# Designing a minibinder for a Deinococcus dsRNA-specific ribonuclease

The target, from a Deinococcus dsRNA-specific ribonuclease: MNANAKGDLIARLLTLGLGTPTFEAVAEGPPHDRHFQVTVLTGGHPLGQGEGRSKRDAERQAAEAALERLDTPGMLPTAPAGRWPIYAAVLEGALEVALDLAPEEATLDDVRRDAARLYRELLADLGHGPEGGEA

The starting binder, 94 residues long: SSSLERLLRRVDRIFRREFEEGEDLSPEELKDELREALREEVGDQLSSSVISSMVDSMVNFFKHLAGEGMGEEELRVFLKFLRRYIRRVVRQYQ

Backbone model:
């Protein structure tokens, strides 16, 4: 349906502060019956997959799947139950802010705890978080 | 300083090796390696208790991230953060 799904995904991730997508393609089958499987990732985390007889079609499908995932509040690349997903760009920002705001006497554990709280709050505000076992 | 920069490169190398080898060292073996690096490069600037506390926290943080499924991007973020933190601590004790 959406011929520009890759562009839409790039823009969506930028808006969410979740980095730039990477598309990893594998071509399989004999030359006359070749098919492609594509996984789109951000920060090393898979967001969606697609298949097709052309690389372009497989990439479009993967981007569409990723967009559907991002448009579903509380759904992100699955971590083990009860864990928050890791997005490198958001983690980096949270760590930088926590270190910048930390008082002189703050330990690394203090900074890490503050960064983790900022990280979770930011993801929650963007509609992300663990599912199921949350208390 | 050149000792601080050497320390930062040693810390980077230690964690990158551990990441690449799939956390082959026990937490205590990793802490020992980091403790020696800190003692050798900045031991005249930081007390043994500060060094031990920093090492414990660095290893615990790394192990937590690794347990969450850390990839190369997350490792880069971790090491960038550690570099800034170590610089801050060492300069505090100047």
């Amino acid at each position: 349906m959406n011929a520009n799904a890759k562009g839409d995904l790039i823009a969506r991730l930028l808006t969410l502060g979740l980095g730039t997508p990477t598309f990893e393609a594998v071509a399989e089958g004999p030359p006359h019956d070749r098919h492609f499987q594509v996984t789109v990732l951000t920060g090393g985390h898979p967001l969606g997959q697609g298949e097709g007889r052309s690389k372009r079609d497989a990439e479009r499908q993967a981007a569409e799947a990723a967009l559907e995932r991002l448009d579903t509040p509380g759904m992100l690349p699955t971590a083990p139950a009860g864990r928050w997903p890791i997005y490198a760009a958001v983690l980096e920002g949270a760590l930088e802010v926590a270190l910048d705001l930390a008082p002189e006497e703050a330990t690394l554990d203090d900074v890490r705890r503050d960064a983790a709280r900022l990280y979770r709050e930011l993801l929650a505000d963007l509609g992300h978080g663990p599912e199921g076992g949350e208390a | 300083s050149s000792s601080l920069e050497r320390l930062l490169r040693r810390v980077d190398r230690i964690f990158r090796r551990e990441f690449e080898e799939g956390e082959d060292l026990s937490p205590e073996e990793l802490k020992d390696e980091l403790r020696e690096a800190l003692r050798e490069e900045v031991g005249d600037q930081l007390s043994s208790s500060v060094i031990s506390s920093m090492v414990d926290s660095m290893v615990n943080f790394f192990k937590h991230l690794a347990g969450e499924g850390m990839g190369e991007e997350e490792l880069r973020v971790f090491l960038k953060f550690l570099r800034r933190y170590i610089r801050r601590v060492v300069r505090q004790y100047q």

The site on the target offers a hydrophobic strip (Ala88, Leu91, Leu95, Leu99, Leu108, Val111) bordered by charged residues (Glu92, Glu96, Asp100, Asp109, Arg112). One loop carries Arg83 and Ile86, and another runs from Ala102 to Thr107. The binder meets this surface with its third and fourth helices.

All structures and effects described here are unverified predictions from a structural model. Each step makes substitutions in the parent sequence, meaning the best design so far, and is compared with it.

## Step 1: E73R and R88L

Q: Could you tell me whether E73R with R88L improves this binder's affinity for the target?

A: No, predicted affinity drops. In the parent, Arg88 on helix 4 hydrogen-bonds to the target backbone at Leu99, Ala102 and Pro103, which leucine's side chain cannot do. Glu73, on the same helix, only grazes the target's Ala88. The variant cannot be placed reliably, so losing those bonds is a plausible but unconfirmed cause. Both substitutions are dropped.

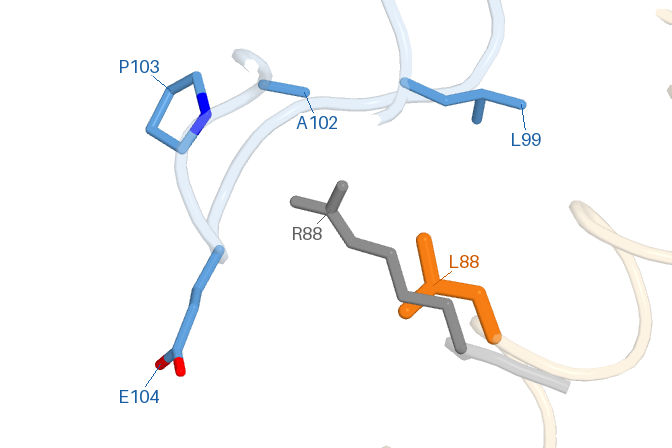
R88L beside target Leu99, Ala102, Pro103 and Glu104, with the old side chain in gray, the new one in orange and target residues in blue. These views use one predicted model apiece and draw its polar contacts as dashes; the discussion ignores those that don't recur across predictions.

## Step 2: K80R and R88Y

Q: How would you characterise the impact of K80R with R88Y on the bound state?

A: The modelled bound state is greatly destabilised. Lys80 on helix 4 forms salt bridges with target Glu92 and Glu96, and arginine preserves its charge. Tyrosine at 88, however, offers one hydroxyl where arginine has several hydrogen-bond donors. No dependable pose emerges to separate the effects, and the parent stays.

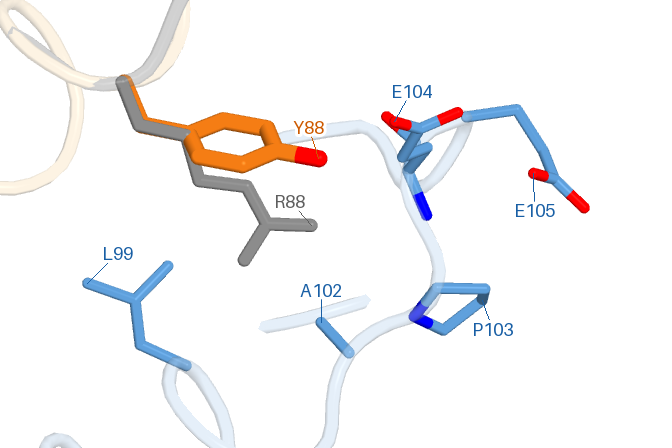
R88Y, laid onto the parent's pose, near target Leu99, Ala102 and Pro103.

## Step 3: E73K and R88M

Q: Does E73K with R88M leave binding unchanged?

A: No, predicted binding falls sharply, again without a trustworthy pose. Methionine is long and flexible like arginine but cannot donate hydrogen bonds to backbone carbonyls. Every pair so far removes Arg88, which suggests that it matters, although it is never changed alone. The parent is retained.

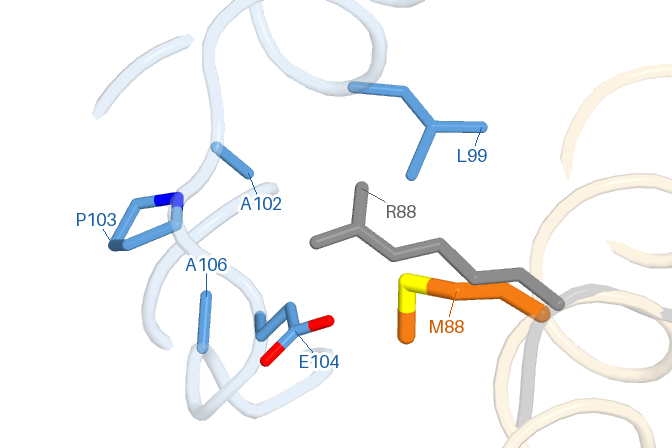
R88M, laid onto the parent's pose, near target Leu99, Ala102 and Pro103.

## Step 4: S57D

Q: Characterise the binding outcome of S57D.

A: Improved binding is predicted. Ser57 on helix 3 rests against target Leu108 and hydrogen-bonds to Asp109. Aspartate touches both and bonds to the backbone of Asp109, while binder Tyr85 gains a backbone bond to target Ala106. A short carboxylate is a good partner for an exposed backbone NH, and these gains seem to outweigh the like charge of Asp109. S57D joins the parent sequence.

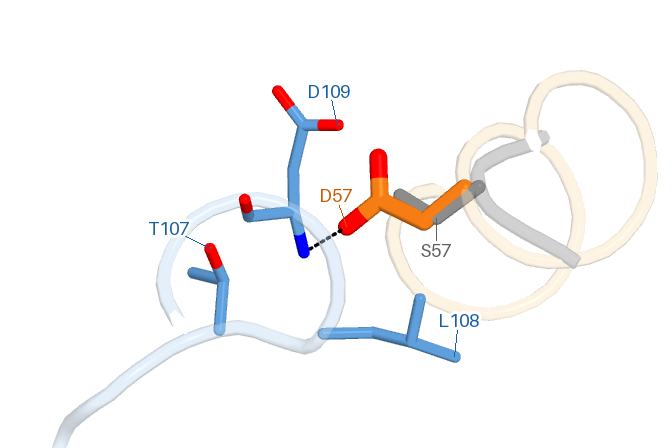
S57D beside target Thr107, Leu108 and Asp109.

## Step 5: D57N and F61W

Q: Do D57N and F61W together improve affinity?

A: No, computed affinity drops steeply, and the binder's position becomes uncertain. Asparagine removes the charge from Asp57, perhaps weakening its backbone bond. Tryptophan may be too bulky where Phe61, on helix 3, lies against target Leu95 and Arg112. Either could be responsible, and neither is kept.

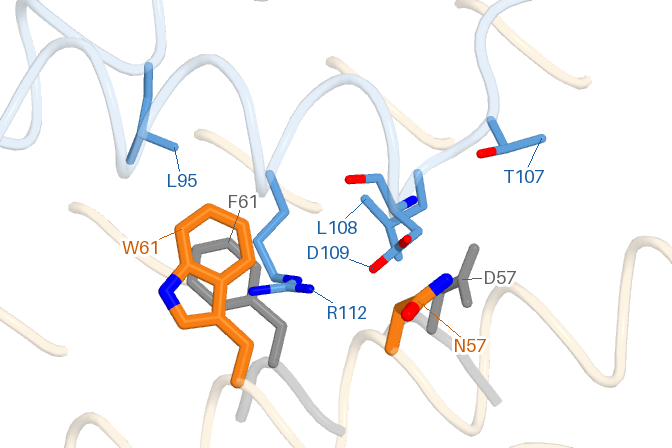
D57N and F61W with target Leu95, Leu108, Asp109 and Arg112.

## Step 6: D57E and E74M

Q: What is the impact of D57E with E74M on the bound state?

A: The bound state is predicted to be strongly destabilised. The longer Glu57 bonds to the backbone of target Leu108 instead of Asp109, yet remains near Asp109's charge. On helix 4, Met74 contacts target Ile86 and Leu91, where glutamate contacted Ile86 and Ala88.

The binder also loses Glu68's salt bridge to Arg83 and Tyr85's bond to Ala106, while Glu73 and Lys80 gain some packing. The extra length at 57 may disturb the fit, but Met74 could also be the cause. The parent stands.

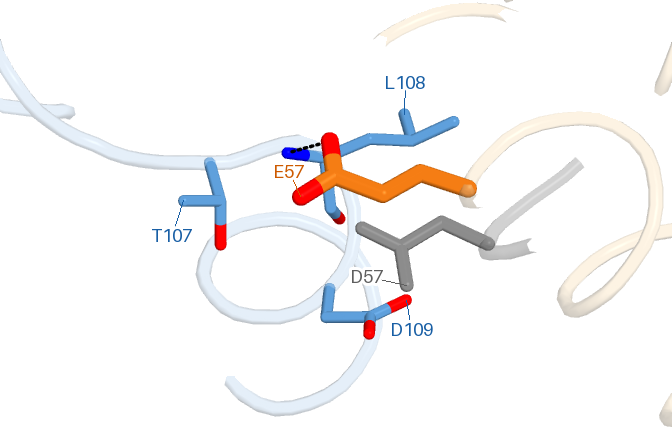
D57E beside target Thr107, Leu108 and Asp109.

## Step 7: F81I

Q: Is binding unchanged by F81I?

A: No, modelled binding goes down a long way. Phe81 on helix 4 sits among target Leu95, Leu99, Leu108 and Val111. Isoleucine is also hydrophobic, but it is smaller and branches near the backbone, so it probably cannot fill that space. The variant has no reliable pose, and Phe81 stays.

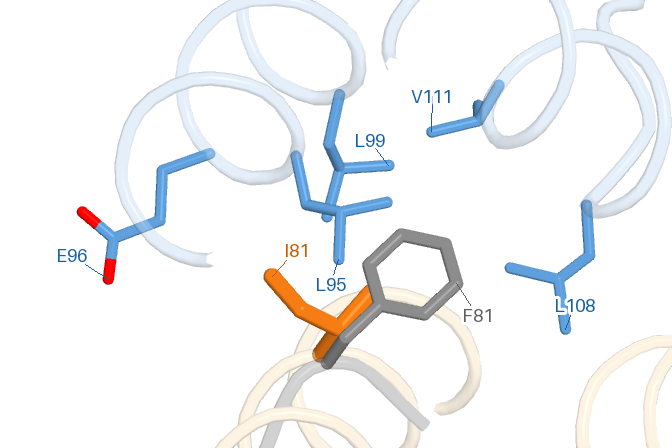
F81I among target Leu95, Leu99, Leu108 and Val111.

## Step 8: Y85F and Q92R

Q: Characterise the binding outcome of Y85F with Q92R.

A: The prediction is improved binding. Both positions lie on helix 4. Phe85 gives up tyrosine's bonds to the target backbone at Ala106 and Leu108 but still lies against Thr107 and Leu108. Arg92 loses glutamine's backbone bond to target Glu104 and touches both Glu104 and Glu105. Binder Phe81 slips off Leu99.

A positive charge beside this acidic loop may help, as may having no hydroxyl to bury. The credit cannot be divided, and both substitutions are carried forward.

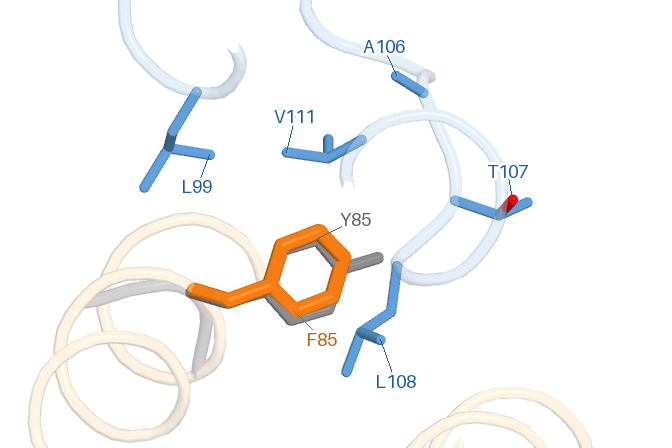
Y85F near target Ala106, Thr107 and Leu108.

## Step 9: L65F

Q: Could you tell me whether L65F improves affinity?

A: No, affinity is expected to drop. Leu65 on helix 3 just brushes target Ile86 and Leu91. Phenylalanine presses against Leu91, and binder Phe81 regains Leu99. However, binder Arg76 loses a salt bridge to Glu92, and Val77 loses contact with Ala88. The larger ring may push its neighbours out of place. Leu65 remains.

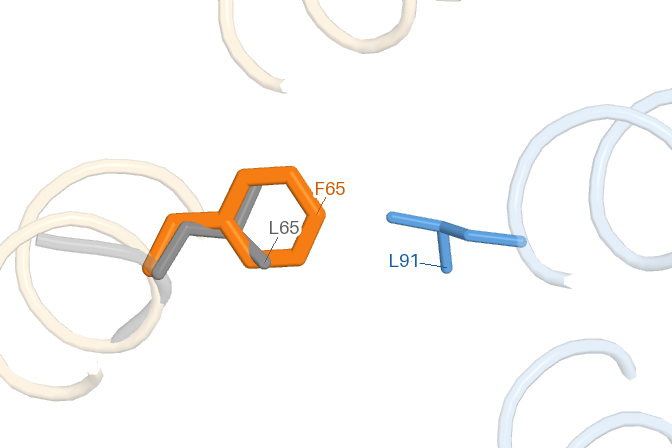
L65F beside target Leu91, with the old binder laid onto the new pose.

## Step 10: S2P

Q: How does S2P affect the bound state?

A: The modelled bound state is essentially unaltered. Position 2, at the start of helix 1, has no lasting target contact as serine or proline. Binder Arg92 gains a backbone bond to Glu104 without evident benefit. The parent is unchanged.

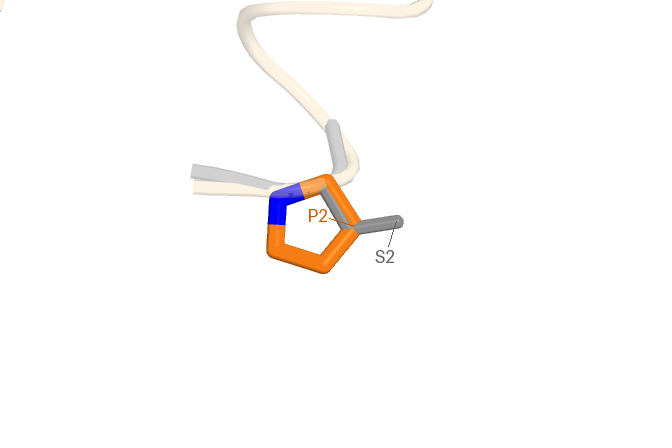
S2P, with the old binder laid onto the new pose and no target residue close enough to draw.

## Step 11: D24P, H64I and E74S

Q: Do D24P, H64I and E74S leave binding unchanged?

A: No, predicted binding goes up. Ile64 on helix 3 packs against target Arg112, where histidine had no steady contact. Ser74 largely withdraws from target Ile86 and Ala88, and loop position 24 stays clear of the target. Binder Arg92 also bonds to the Glu104 backbone.

Isoleucine may suit the hydrocarbon stem of Arg112, and removing Glu74 may help against an acidic target. Neither idea is tested alone. All three substitutions enter the parent sequence.

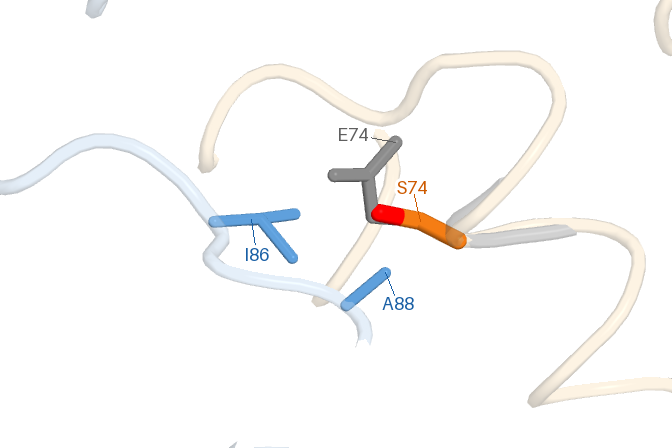
E74S near target Ile86 and Ala88, with the old binder laid onto the new pose.

## Step 12: E23G and K80R

Q: Characterise the binding outcome of E23G with K80R.

A: Predicted binding is about the same. Loop position 23 makes no steady contact either way. Arg80 keeps the salt bridge to target Glu92 but not Glu96, the pose shifts, and binder Arg76 loses its bridge to Glu92. This tolerance points to R88Y as the likelier cause in step 2, though the parent differs. Neither substitution is adopted.

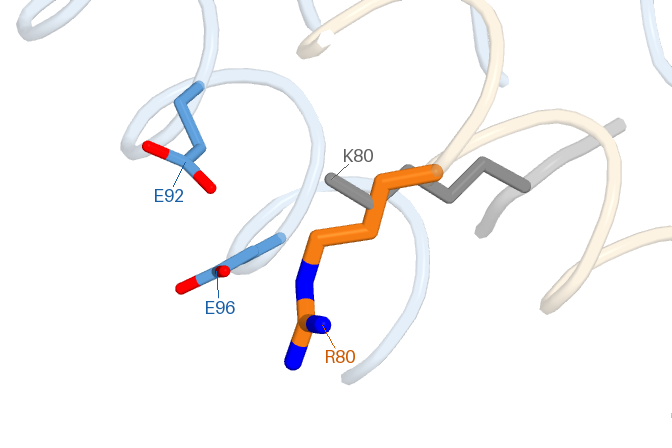
K80R beside target Glu92 and Glu96.

## Step 13: E23Q and F85I

Q: Does E23Q with F85I improve affinity?

A: No, computed affinity drops. Gln23, like glutamate, stays off the target. Ile85 keeps target Leu108 but trades Thr107 for Leu99 and Val111, and the binder moves. A flat ring probably fits here better than a branched chain, though E23Q may contribute. The parent is kept.

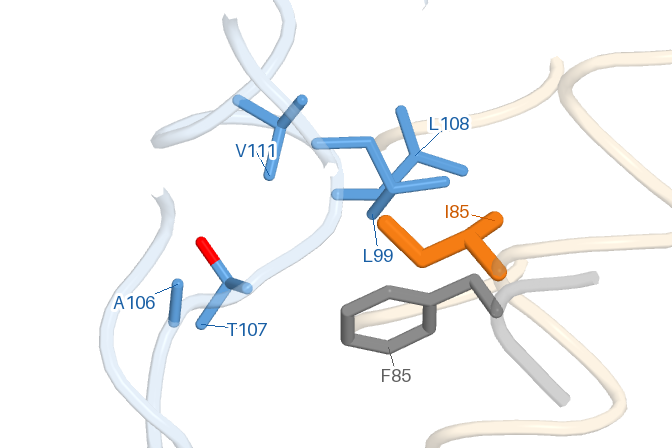
F85I among target Leu99, Thr107, Leu108 and Val111.

## Step 14: E23G

Q: How would you characterise the impact of E23G alone on the bound state?

A: The bound state is predicted to be much as before. Neither residue holds a target contact. Binder Glu68 loses its salt bridge to Arg83, apparently at little cost. Glu23 stays.

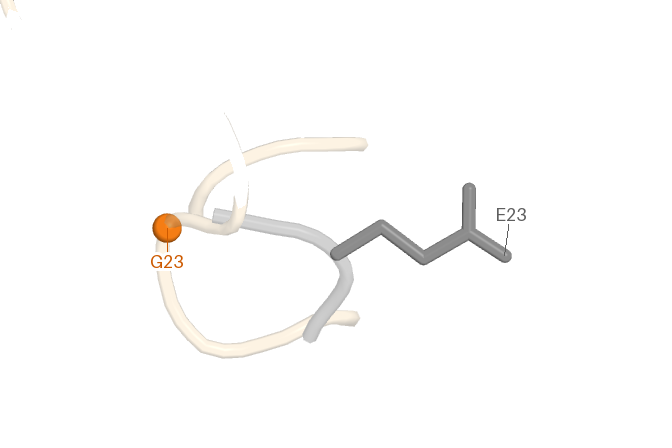
E23G, with the old binder laid onto the new pose and no target residue within drawing range.

## Step 15: K63Y

Q: Does K63Y leave binding unchanged?

A: Yes, modelled binding is roughly unchanged, although the pose shifts. Position 63 lies on helix 3, but neither lysine nor tyrosine engages the target steadily. The substitution is not kept.

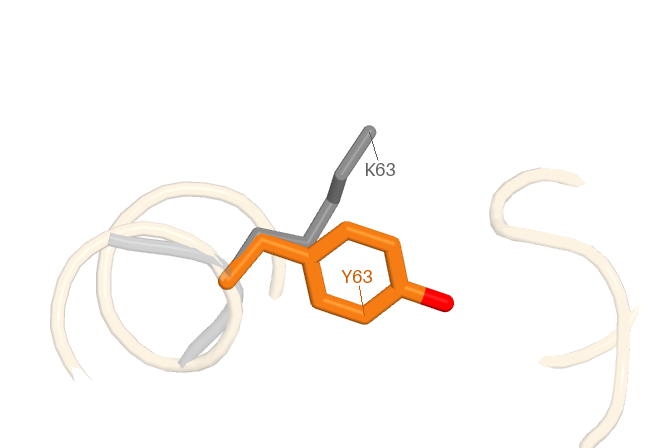
K63Y, with the old binder laid onto the new pose and no target residue near enough to show.

## Step 16: P24S

Q: Characterise the binding outcome of P24S.

A: Little change in binding is predicted. Loop position 24 remains off the target, while the pose shifts and binder Glu68 lets go of Arg83. This suggests that the gain in step 11 owes more to H64I or E74S than to proline. The parent keeps Pro24.

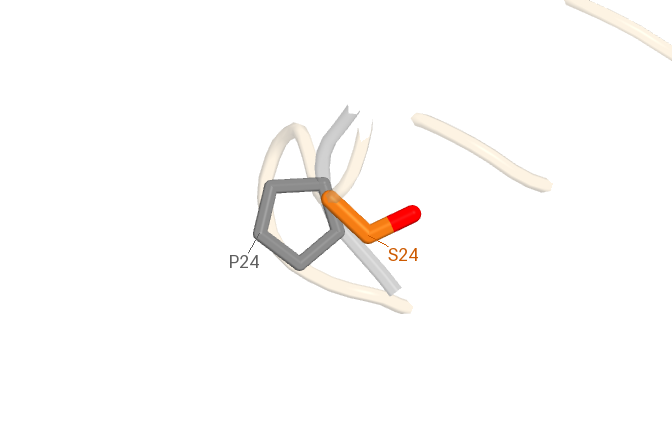
P24S, with the old binder laid onto the new pose and no target residue close enough to draw.

## What this target wants from a binder

The best design carries D24P, S57D, H64I, E74S, Y85F and Q92R. It has a confidently modelled interface and is predicted to bind far better than the start.

Its sequence: SSSLERLLRRVDRIFRREFEEGEPLSPEELKDELREALREEVGDQLSSSVISSMVDDMVNFFKILAGEGMGEESLRVFLKFLRRFIRRVVRRYQ

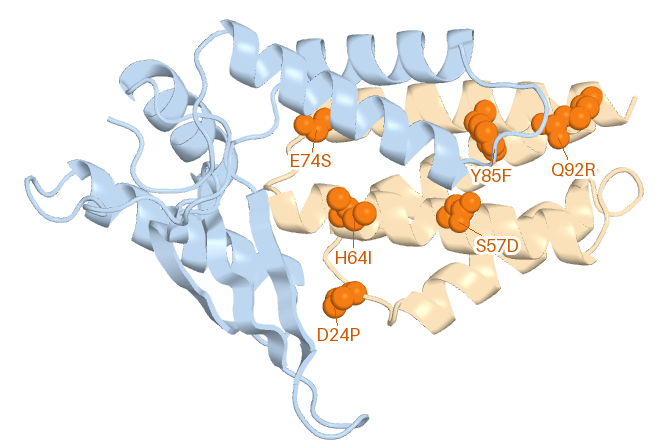
The whole final complex, with the target in pale blue, the binder in pale orange and side chains that differ from the start as orange spheres.

The predictions favor a closely fitted hydrophobic centre. Binder Phe81 has the clearest support, with Phe61, Val77 and Phe85 covering the surrounding strip and Ile64 lying against target Arg112.

At the edges, they favor a short aspartate at binder position 57 and arginine at 88, both bonding to target backbone. The binder's Arg76, Lys80, Arg84 and Arg92 complement the target's Glu92, Glu96, Asp100 and Glu104. The Glu68 bridge to Arg83 appears dispensable, and binder positions 2, 23, 24 and 63 seem to offer little.

The predictions argue against isoleucine at 81 and phenylalanine at 65. With less certainty, since these substitutions come in pairs, they also disfavor replacing Arg88, isoleucine at 85, asparagine or glutamate at 57, tryptophan at 61 and methionine at 74.